# Reshaping a minibinder against a Limosilactobacillus matrixin

The starting design is a 92-residue minibinder made of a strand, a loop and two helices. Its strand pairs with a strand of the target, a matrixin from Limosilactobacillus, while the loop and helices rest on the surrounding surface. Binding effects and structures here are model predictions, not experimental findings.

Target sequence: MWFYQTNPLVEQYTNVMIHEAQIRTQLLVDRISGRPTKKANLRADSSTNVKSAKKSEGRWTNKSASIYLDLSNPVLKNATNTAIQQWNQTGVFTFKITTNRDKADIIVKAISENNDGAAGLTQMEVNTLTGYFEHATVELNANYLLNPAYGYSQQRIVNTAEHELGHAIGLQHNNGQSVMQPAGSFYSIQPVDVQNVRTIYQHAPTSQISSQSNSQE

Starting design: PPPPPSGRDTLKVQVSRTMPRKLTPEEEALLEEANQARRNGGPPPPALLKALRPLLEKLREEFKRNEESWEEQDREFKRRVLERLRREREAA

Co-folded model of the target and the binder:
């Protein structure tokens, strides 16, 4: 039994990479945070039915942040500019490109490392007392994104930048049809991602847990 | 009195990542074709569905092989990243 058997015809109709990732993540992929879509939709009031985005990352003070592109490679630079444009077009958050690195809220840079599984990586500095973000660094790894052995298309590189910028907005991984899928960068920004950003920015952030559990994504 | 503003040495670094996936050029082209078909609406072409099935099955099998070790790999990865960041802070 490879996928849920809710409706094979619907599965065939929505066959793009989103279908594969949705089935895997919602039912099989992340047993820790992945919940069936049906349960997540029905349990709006219980503590166990909290949307992942609202618990995890905090947020910026405003629905905006300044961003400096420390990128010399044109493929990565173009993909990041496209990702910024895509997020800005949603209207729920605005990245403001700046040339002043020292005052930027977010720095995007390229790395080339034979690391152990990060095509993109976001590091958030969070004030644990207030829950507000203070600084972010996004790393795009050319060893994967520009490596012919990994077969990244331009669109998958854009999706990767959108994913990391999603973390920089405050989104956590989402096992459904979402740009925030943890692996592969198969989705661009989806309606659920836009709604999750909107939800995060309707309220002040909560204080981070005084003692944290690890793996807080 | 109001609580101290941010910057009271309560900063925490949270690390998040996207895991890479290998695709052949043929598999990548297939996924791009599928994405375009979805944007166009309507029923997906039967030939496209047939071509996609082996790729989807391959990805599913890769996930199953790694499932029991995934959390350990993720913890180890995050540990290495946090250590690198600590070293970079000390060098600055």
């Amino acid at each position: 039994m490879w996928f849920y058997q809710t409706n094979p015809l619907v599965e065939q109709y929505t066959n793009v990479m989103i279908h594969e990732a949705q089935i895997r993540t919602q039912l099989l992929v992340d047993r820790i945070s992945g919940r069936p879509t049906k349960k997540a939709n029905l349990r709006a009031d219980s503590s166990t039915n909290v949307k992942s985005a609202k618990k995890s990352e905090g947020r910026w003070t405003n629905k905006s942040a300044s961003i400096y592109l420390d990128l010399s490679n044109p493929v990565l630079k173009n993909a990041t500019n496209t990702a910024i444009q895509q997020w800005n077009q949603t209207g729920v958050f605005t990245f403001k490109i700046t040339t002043n690195r020292d005052k930027a809220d977010i720095i995007v840079k390229a790395i080339s490392e034979n690391n152990d599984g990060a095509a993109g990586l976001t590091q958030m500095e969070v004030n644990t007392l207030t829950g507000y973000f203070e600084h972010a660094t996004v790393e795009l790894n050319a060893n994967y994104l520009l490596n012919p052995a990994y077969g990244y298309s331009q669109q998958r590189i854009v999706n990767t930048a959108e994913h990391e910028l999603g973390h920089a907005i405050g989104l956590q991984h989402n096992n459904g049809q979402s740009v925030m899928q943890p692996a592969g960068s198969f989705y661009s920004i989806q309606p659920v991602d836009v709604q999750n950003v909107r939800t995060i920015y309707q309220h002040a952030p909560t204080s981070q847990i005084s003692s944290q559990s690890n793996s807080q994504e | 009195p109001p609580p101290p503003p941010s910057g009271r040495d309560t900063l925490k670094v949270q690390v998040s990542r996207t895991m890479p996936r290998k695709l052949t050029p043929e598999e990548e082209a297939l996924l791009e074709e599928a994405n375009q078909a979805r944007r166009n609406g309507g029923p997906p072409p039967p030939a496209l569905l047939k071509a996609l099935r082996p790729l989807l099955e391959k990805l599913r099998e890769e996930f199953k092989r790694n499932e029991e070790s995934w959390e350990e790999q993720d913890r180890e990865f995050k540990r290495r990243v946090l250590e690198r960041l600590r070293r970079e802070r000390e060098a600055a």

Binder residues 10 to 18 make a ladder of backbone hydrogen bonds along the target's A119 to T128, ending beside target H163 and E164. In the loop that follows, binder P20 nestles against target Y144 and Y150. The first helix pairs binder E28 with target R156, and both helices lean on target F186.

Each step changes the best design so far and is compared with it.

## Step 1: V13I and T18V

With V13I and T18V, predicted affinity rises, and both changes carry forward.

The binder's T18 hydrogen-bonds to target H163 and E164. Valine has a similar shape, with a methyl in place of the hydroxyl. It gives up those side-chain bonds, keeps the backbone ones and packs against target A119, H163 and A183, suggesting that a small nonpolar group suits this spot. Binder I13, like the valine before it, only grazes target Q123 to E125. Neither change is tested alone.

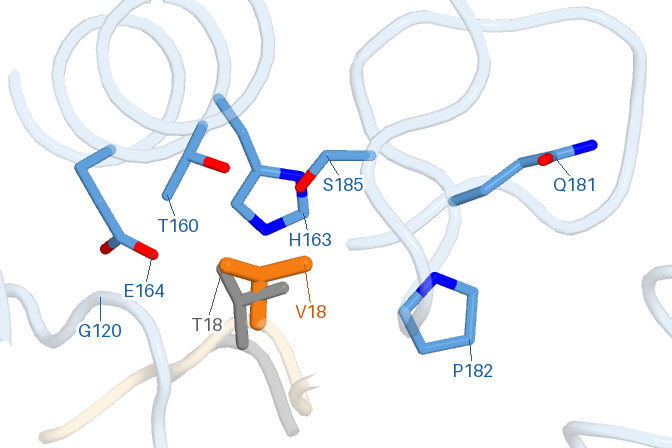
T18V near target H163, E164 and P182, with the old side chain gray, the new one orange and target residues blue. These views use one predicted model apiece and draw its polar contacts as dashes; a bond that most other predictions lack is treated as absent in the text.

## Step 2: L11F, E28K and R60K

This trio makes the binder far less likely to bind, by the model, and is dropped.

No reliable pose emerges. The binder's E28 normally hydrogen-bonds to target S153 and forms a salt bridge with R156, so lysine would set one positive charge against another. That is a plausible cause, though binder L11, against target E134, and R60, against target V10, change too.

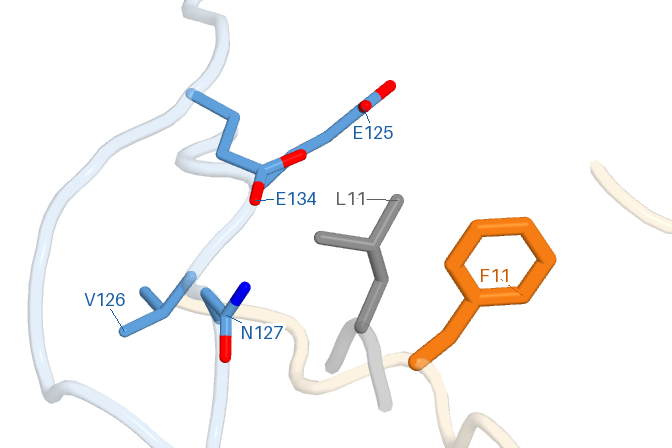
L11F laid onto the earlier design's pose, beside target E125, N127 and E134.

## Step 3: F77I and R80K

Predicted affinity falls with F77I and R80K, so neither stays.

In the binder's second helix, F77 spreads its ring over target D116, A118 and L121. Isoleucine touches only D116 and G117, and the pose shifts. A smaller, branched side chain may cover this patch less well. Binder R80 only brushes target D116, and lysine finds no lasting contact.

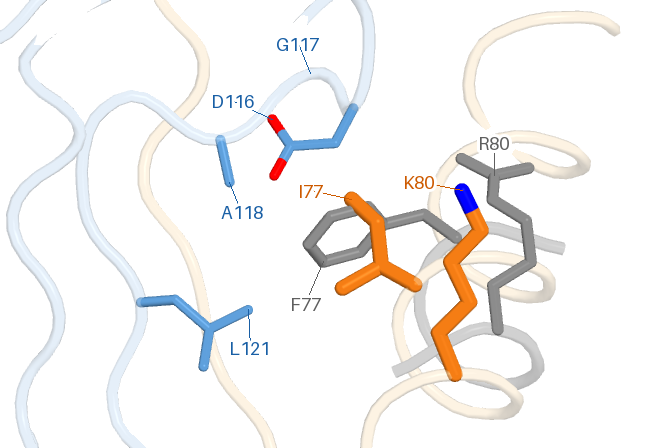
F77I and R80K beside target D116, G117, A118 and L121.

## Step 4: M19Y, L23M and L82A

Together, these changes bring a large drop in predicted affinity and are discarded.

The model cannot place the variant confidently. The binder's M19 lies against target L9, P182 and A183, and its L23 against R156 and F186. A rigid tyrosine ring or a more flexible methionine could unsettle this loop. Binder L82 has no steady target contact to lose.

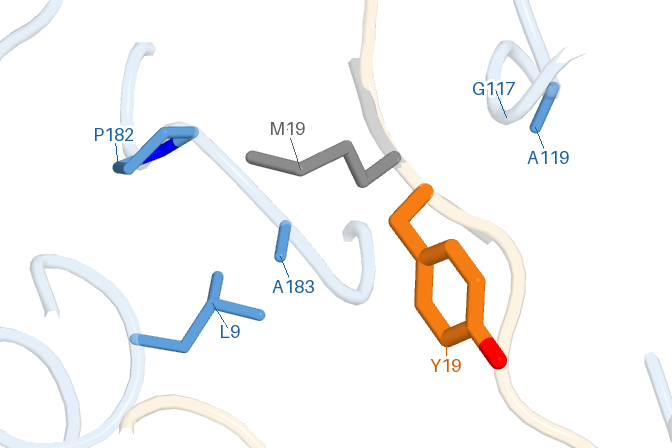
M19Y laid onto the earlier design's pose, near target L9, P182 and A183.

## Step 5: L11F and F77V

L11F with F77V is less likely to bind, by the model, and the best design so far stands.

The binder adopts a different pose, with F11 against target E125 where leucine met E134. Binder V77 retains only target D116. As in step 3, shrinking F77 comes with the loss of A118 and L121, which hints that the ring matters.

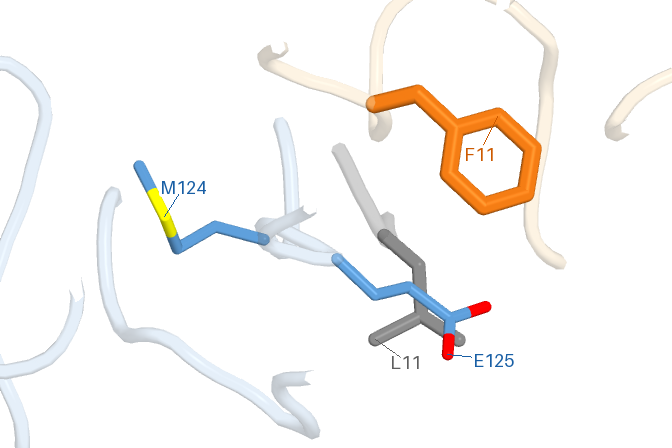
L11F beside target M124 and E125, with the old binder laid onto the new pose.

## Step 6: N35W and E67L

Predicted affinity falls steeply with N35W and E67L, and both are left behind.

The variant has no dependable pose. The original binder residues sit at the interface's edge, N35 skimming target F186 and E67 skimming N7. Such light contacts do not explain so large a loss.

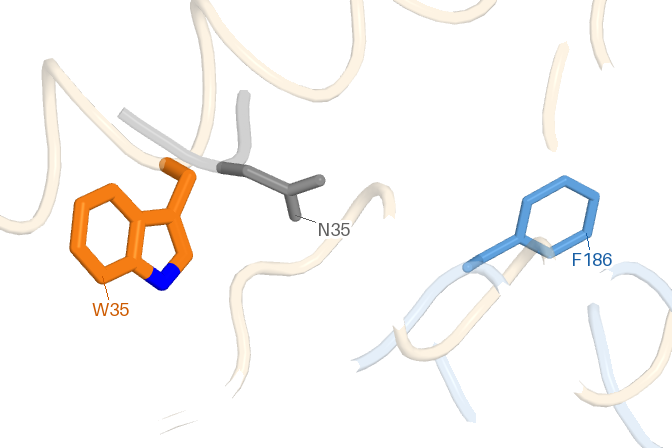
N35W laid onto the earlier design's pose, next to target F186.

## Step 7: V18L, P43D and W70Y

By the model, this variant is much less likely to bind, so it goes no further.

It cannot be positioned with confidence. The binder's V18 sits among target A119, H163 and A183, a space that accommodates threonine or valine but may be too tight for leucine. Binder W70 also packs against target P8 and L9, so its replacement could contribute. Binder P43 makes no regular target contact.

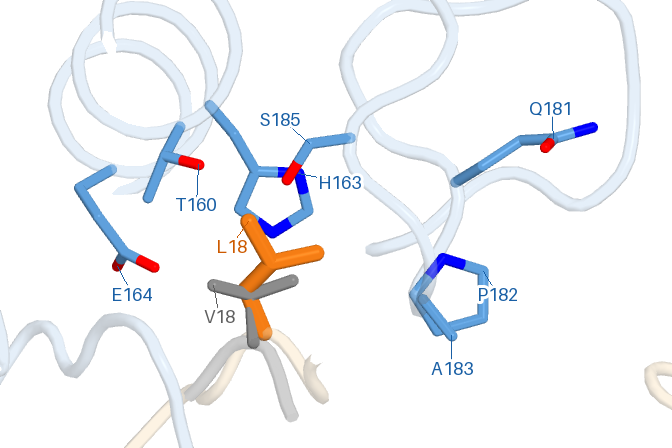
V18L among target T160, H163, E164 and A183.

## Step 8: L23A, L31I and E68I

These three changes sharply lower predicted affinity, and none is kept.

Binder A23 preserves the backbone hydrogen bond to target Y150 but lacks leucine's reach to R156 and F186. Binder I31 still meets F186 but also loses R156. The pose shifts, and binder R38 leaves target Y187. Thinner packing around R156 and F186 is a reasonable explanation, since binder position 68 has no steady target contact in either form.

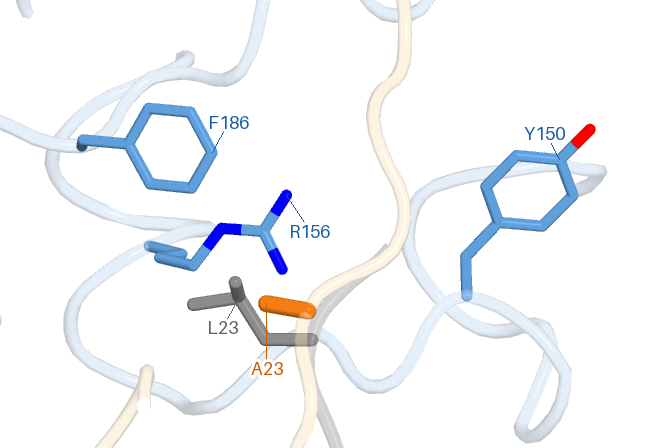
L23A beside target Y150, R156 and F186.

## Step 9: M19R, R60D and F63L

M19R, R60D and F63L make the binder more likely to bind, by the model, and all three are adopted.

Binder R19 keeps methionine's backbone bonds to target P182 and G184, along with its packing on A183. The second helix finds different partners as the pose shifts. Binder position 60 lets go of target V10, L63 trades target N7, L9 and V10 for P182, and W70 gains A183. Seating the helix on this target loop may help, even though contacts elsewhere are lost, including binder V15 with target L121. The credit belongs to the set.

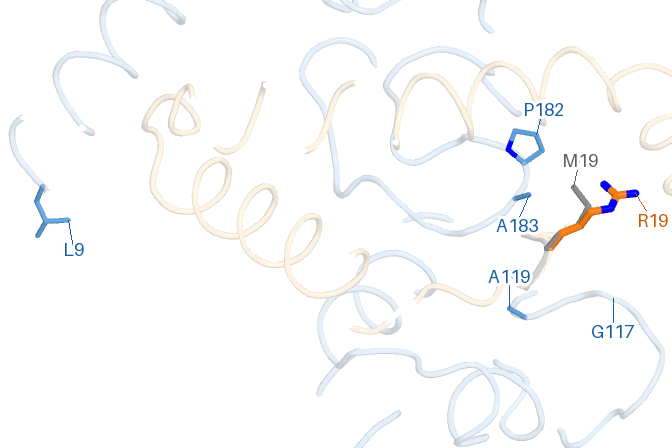
M19R near target L9, P182 and A183.

## Step 10: P20L, E28Q and E32F

A large fall in predicted affinity follows these changes, which are set aside.

No trustworthy pose remains. The binder's P20 fits against target G117 to A119, Y144 and Y150, and leucine would remove its constraint on the backbone. Glutamine at binder position 28 cannot form the salt bridge to target R156. Either could matter, while binder E32 has only a glancing contact with target Q155.

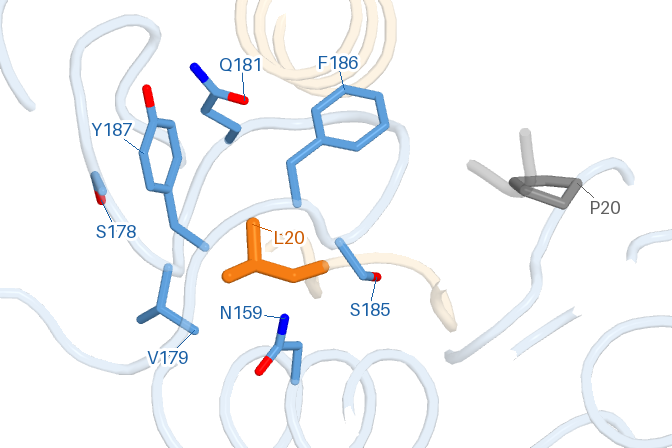
P20L laid onto the earlier design's pose, with target Q181, S185, F186 and Y187 shown.

## Step 11: T10D and N35H

Predicted affinity rises with T10D and N35H, and the pair joins the best design so far.

Binder D10 hydrogen-bonds to target T128 through its backbone and packs on L129, just as threonine does. Binder H35 rests on target Q155, as asparagine does. These unchanged contacts leave the gain unexplained.

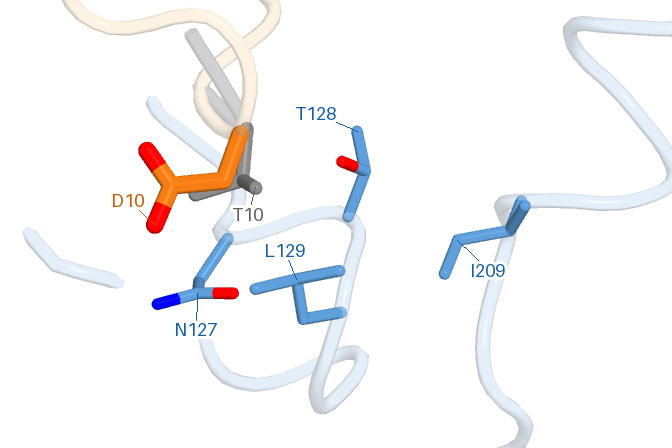
T10D beside target N127, T128 and L129.

## Step 12: L11F, R19K and L56W

This combination is less likely to bind, by the model, and is not retained.

Binder F11 spreads over target E125 to N127 as well as E134, while the salt bridge from binder R8 to target E134 disappears. Binder K19 reproduces arginine's contacts, and W56 grazes target S33 and G34 instead of Y187. No single cause stands out, but the wider contact at position 11 is not enough to lift this variant.

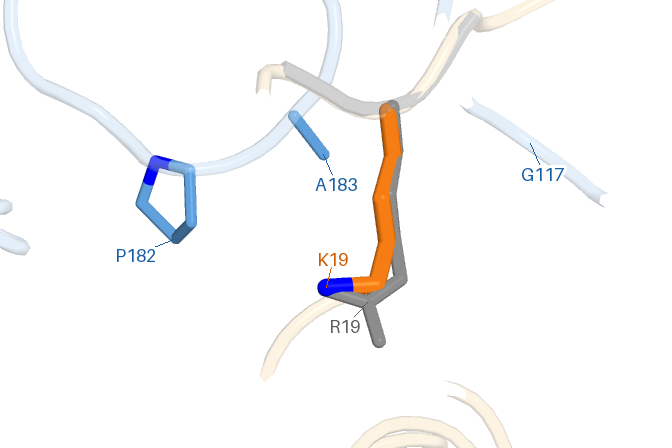
R19K near target G117, P182 and A183.

## Step 13: D10G and L11W

Predicted affinity holds about level with D10G and L11W, so the design stays as it was.

Binder G10 loses the packing on target L129 but keeps its bonds to T128, which need no side chain. Binder W11 covers target E125 and E134. The bridge from binder R8 to target E134 goes again, this time without a net cost, so it appears dispensable.

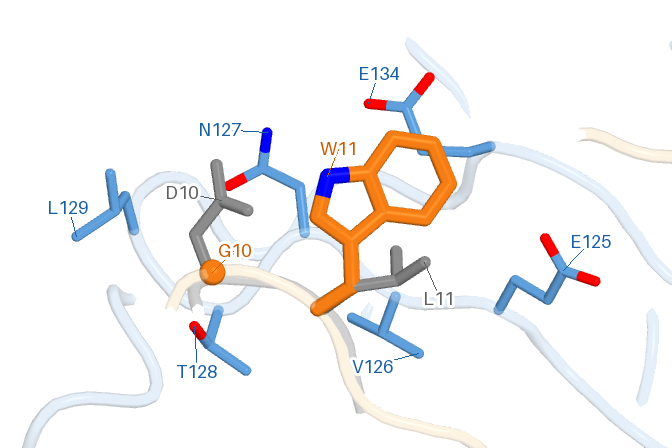
D10G and L11W beside target E125, T128, L129 and E134.

## Step 14: L11F and L23I

By the model, L11F with L23I is about as likely to bind as the best design so far, and neither is taken up.

Binder F11 touches target E125 and E134, and R8 again loses its salt bridge. Binder I23 gives up target R156 but, unlike alanine, holds on to F186. Phenylalanine at position 11 seems tolerable here, which points toward its companion changes in the earlier losses.

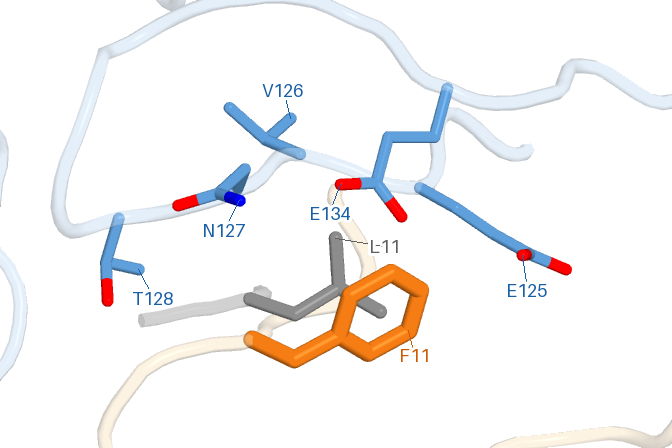
L11F beside target E125, V126, N127 and E134.

## Step 15: L11Y and R21F

With L11Y and R21F, predicted affinity falls, and both are dropped.

Binder Y11 moves from target E134 to E125. Binder F21 preserves arginine's backbone bonds to target Y152 and R156 and its packing on G184 and F186. Binder W70 loses target A183, but other contacts appear, including binder L55 with target F186. The contacts offer no clear reason for the decline.

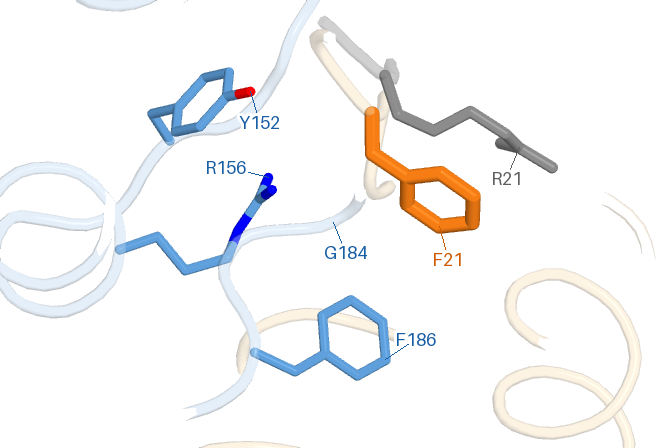
R21F among target Y152, R156, G184 and F186, with the old binder laid onto the new pose.

## Step 16: Q14M, L59I and L85F

These changes leave the binder more likely to bind, by the model, and all three are kept.

Binder M14 exchanges glutamine's hydrogen bonds to target E57 for packing against E57 and M124, while keeping V126 and the backbone pairing. Binder F85 extends leucine's contact with target Q123 to T137 and E139, and I59 stays on F186. Binder I13 and V15 now pack on target Q123 too. Broader packing across the target's strands may explain the gain, though no change is isolated.

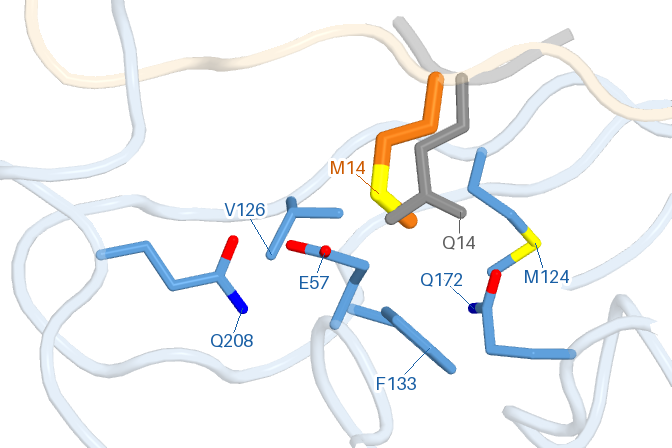
Q14M near target E57, M124, V126 and F133.

## The final design

Step 16 yields the best design overall, with a confidently modelled interface and predicted affinity far above the start. It carries T10D, V13I, Q14M, T18V, M19R, N35H, L59I, R60D, F63L and L85F.

Final design: PPPPPSGRDDLKIMVSRVRPRKLTPEEEALLEEAHQARRNGGPPPPALLKALRPLLEKIDEELKRNEESWEEQDREFKRRVLERFRREREAA

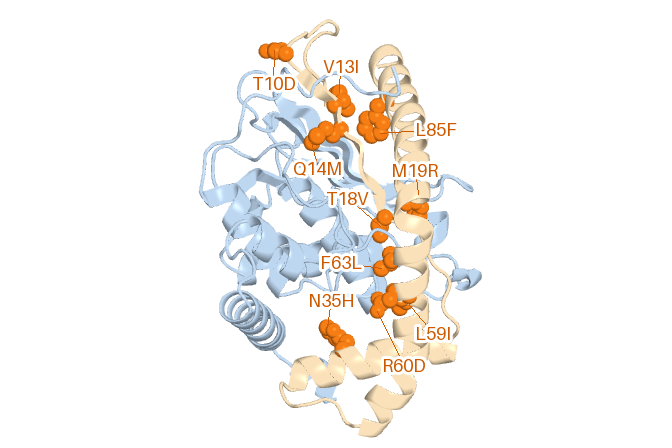
The final complex, with the target pale blue, the binder pale orange and side chains that differ from the start as orange spheres.

## What this target wants

The predictions favor a binder strand that pairs along target A119 to T128, followed by a loop whose backbone bonds to target P182, G184, Y152 and R156. Side-chain preferences are less certain, because changes always come in groups.

On the binder's strand, the favored designs have methionine at 14 and a small, branched valine at 18. Positions 10 and 11 are more permissive, though rings at 11 show no benefit. The loop does best with arginine at 19 and 21, proline at 20 against target Y144 and Y150, and leucine or isoleucine at 23.

In the helices, the predictions favor glutamate at 28 opposite target R156, aliphatic side chains at 31 and 59 around target F186, and leucine at 63 with tryptophan at 70 over target P182. Phenylalanine suits 77, over target A118 and L121, and 85, over target Q123, T137 and E139.

They argue against removing or reversing the charge at binder position 28, enlarging 18, replacing P20, cutting 23 back to alanine or shrinking F77.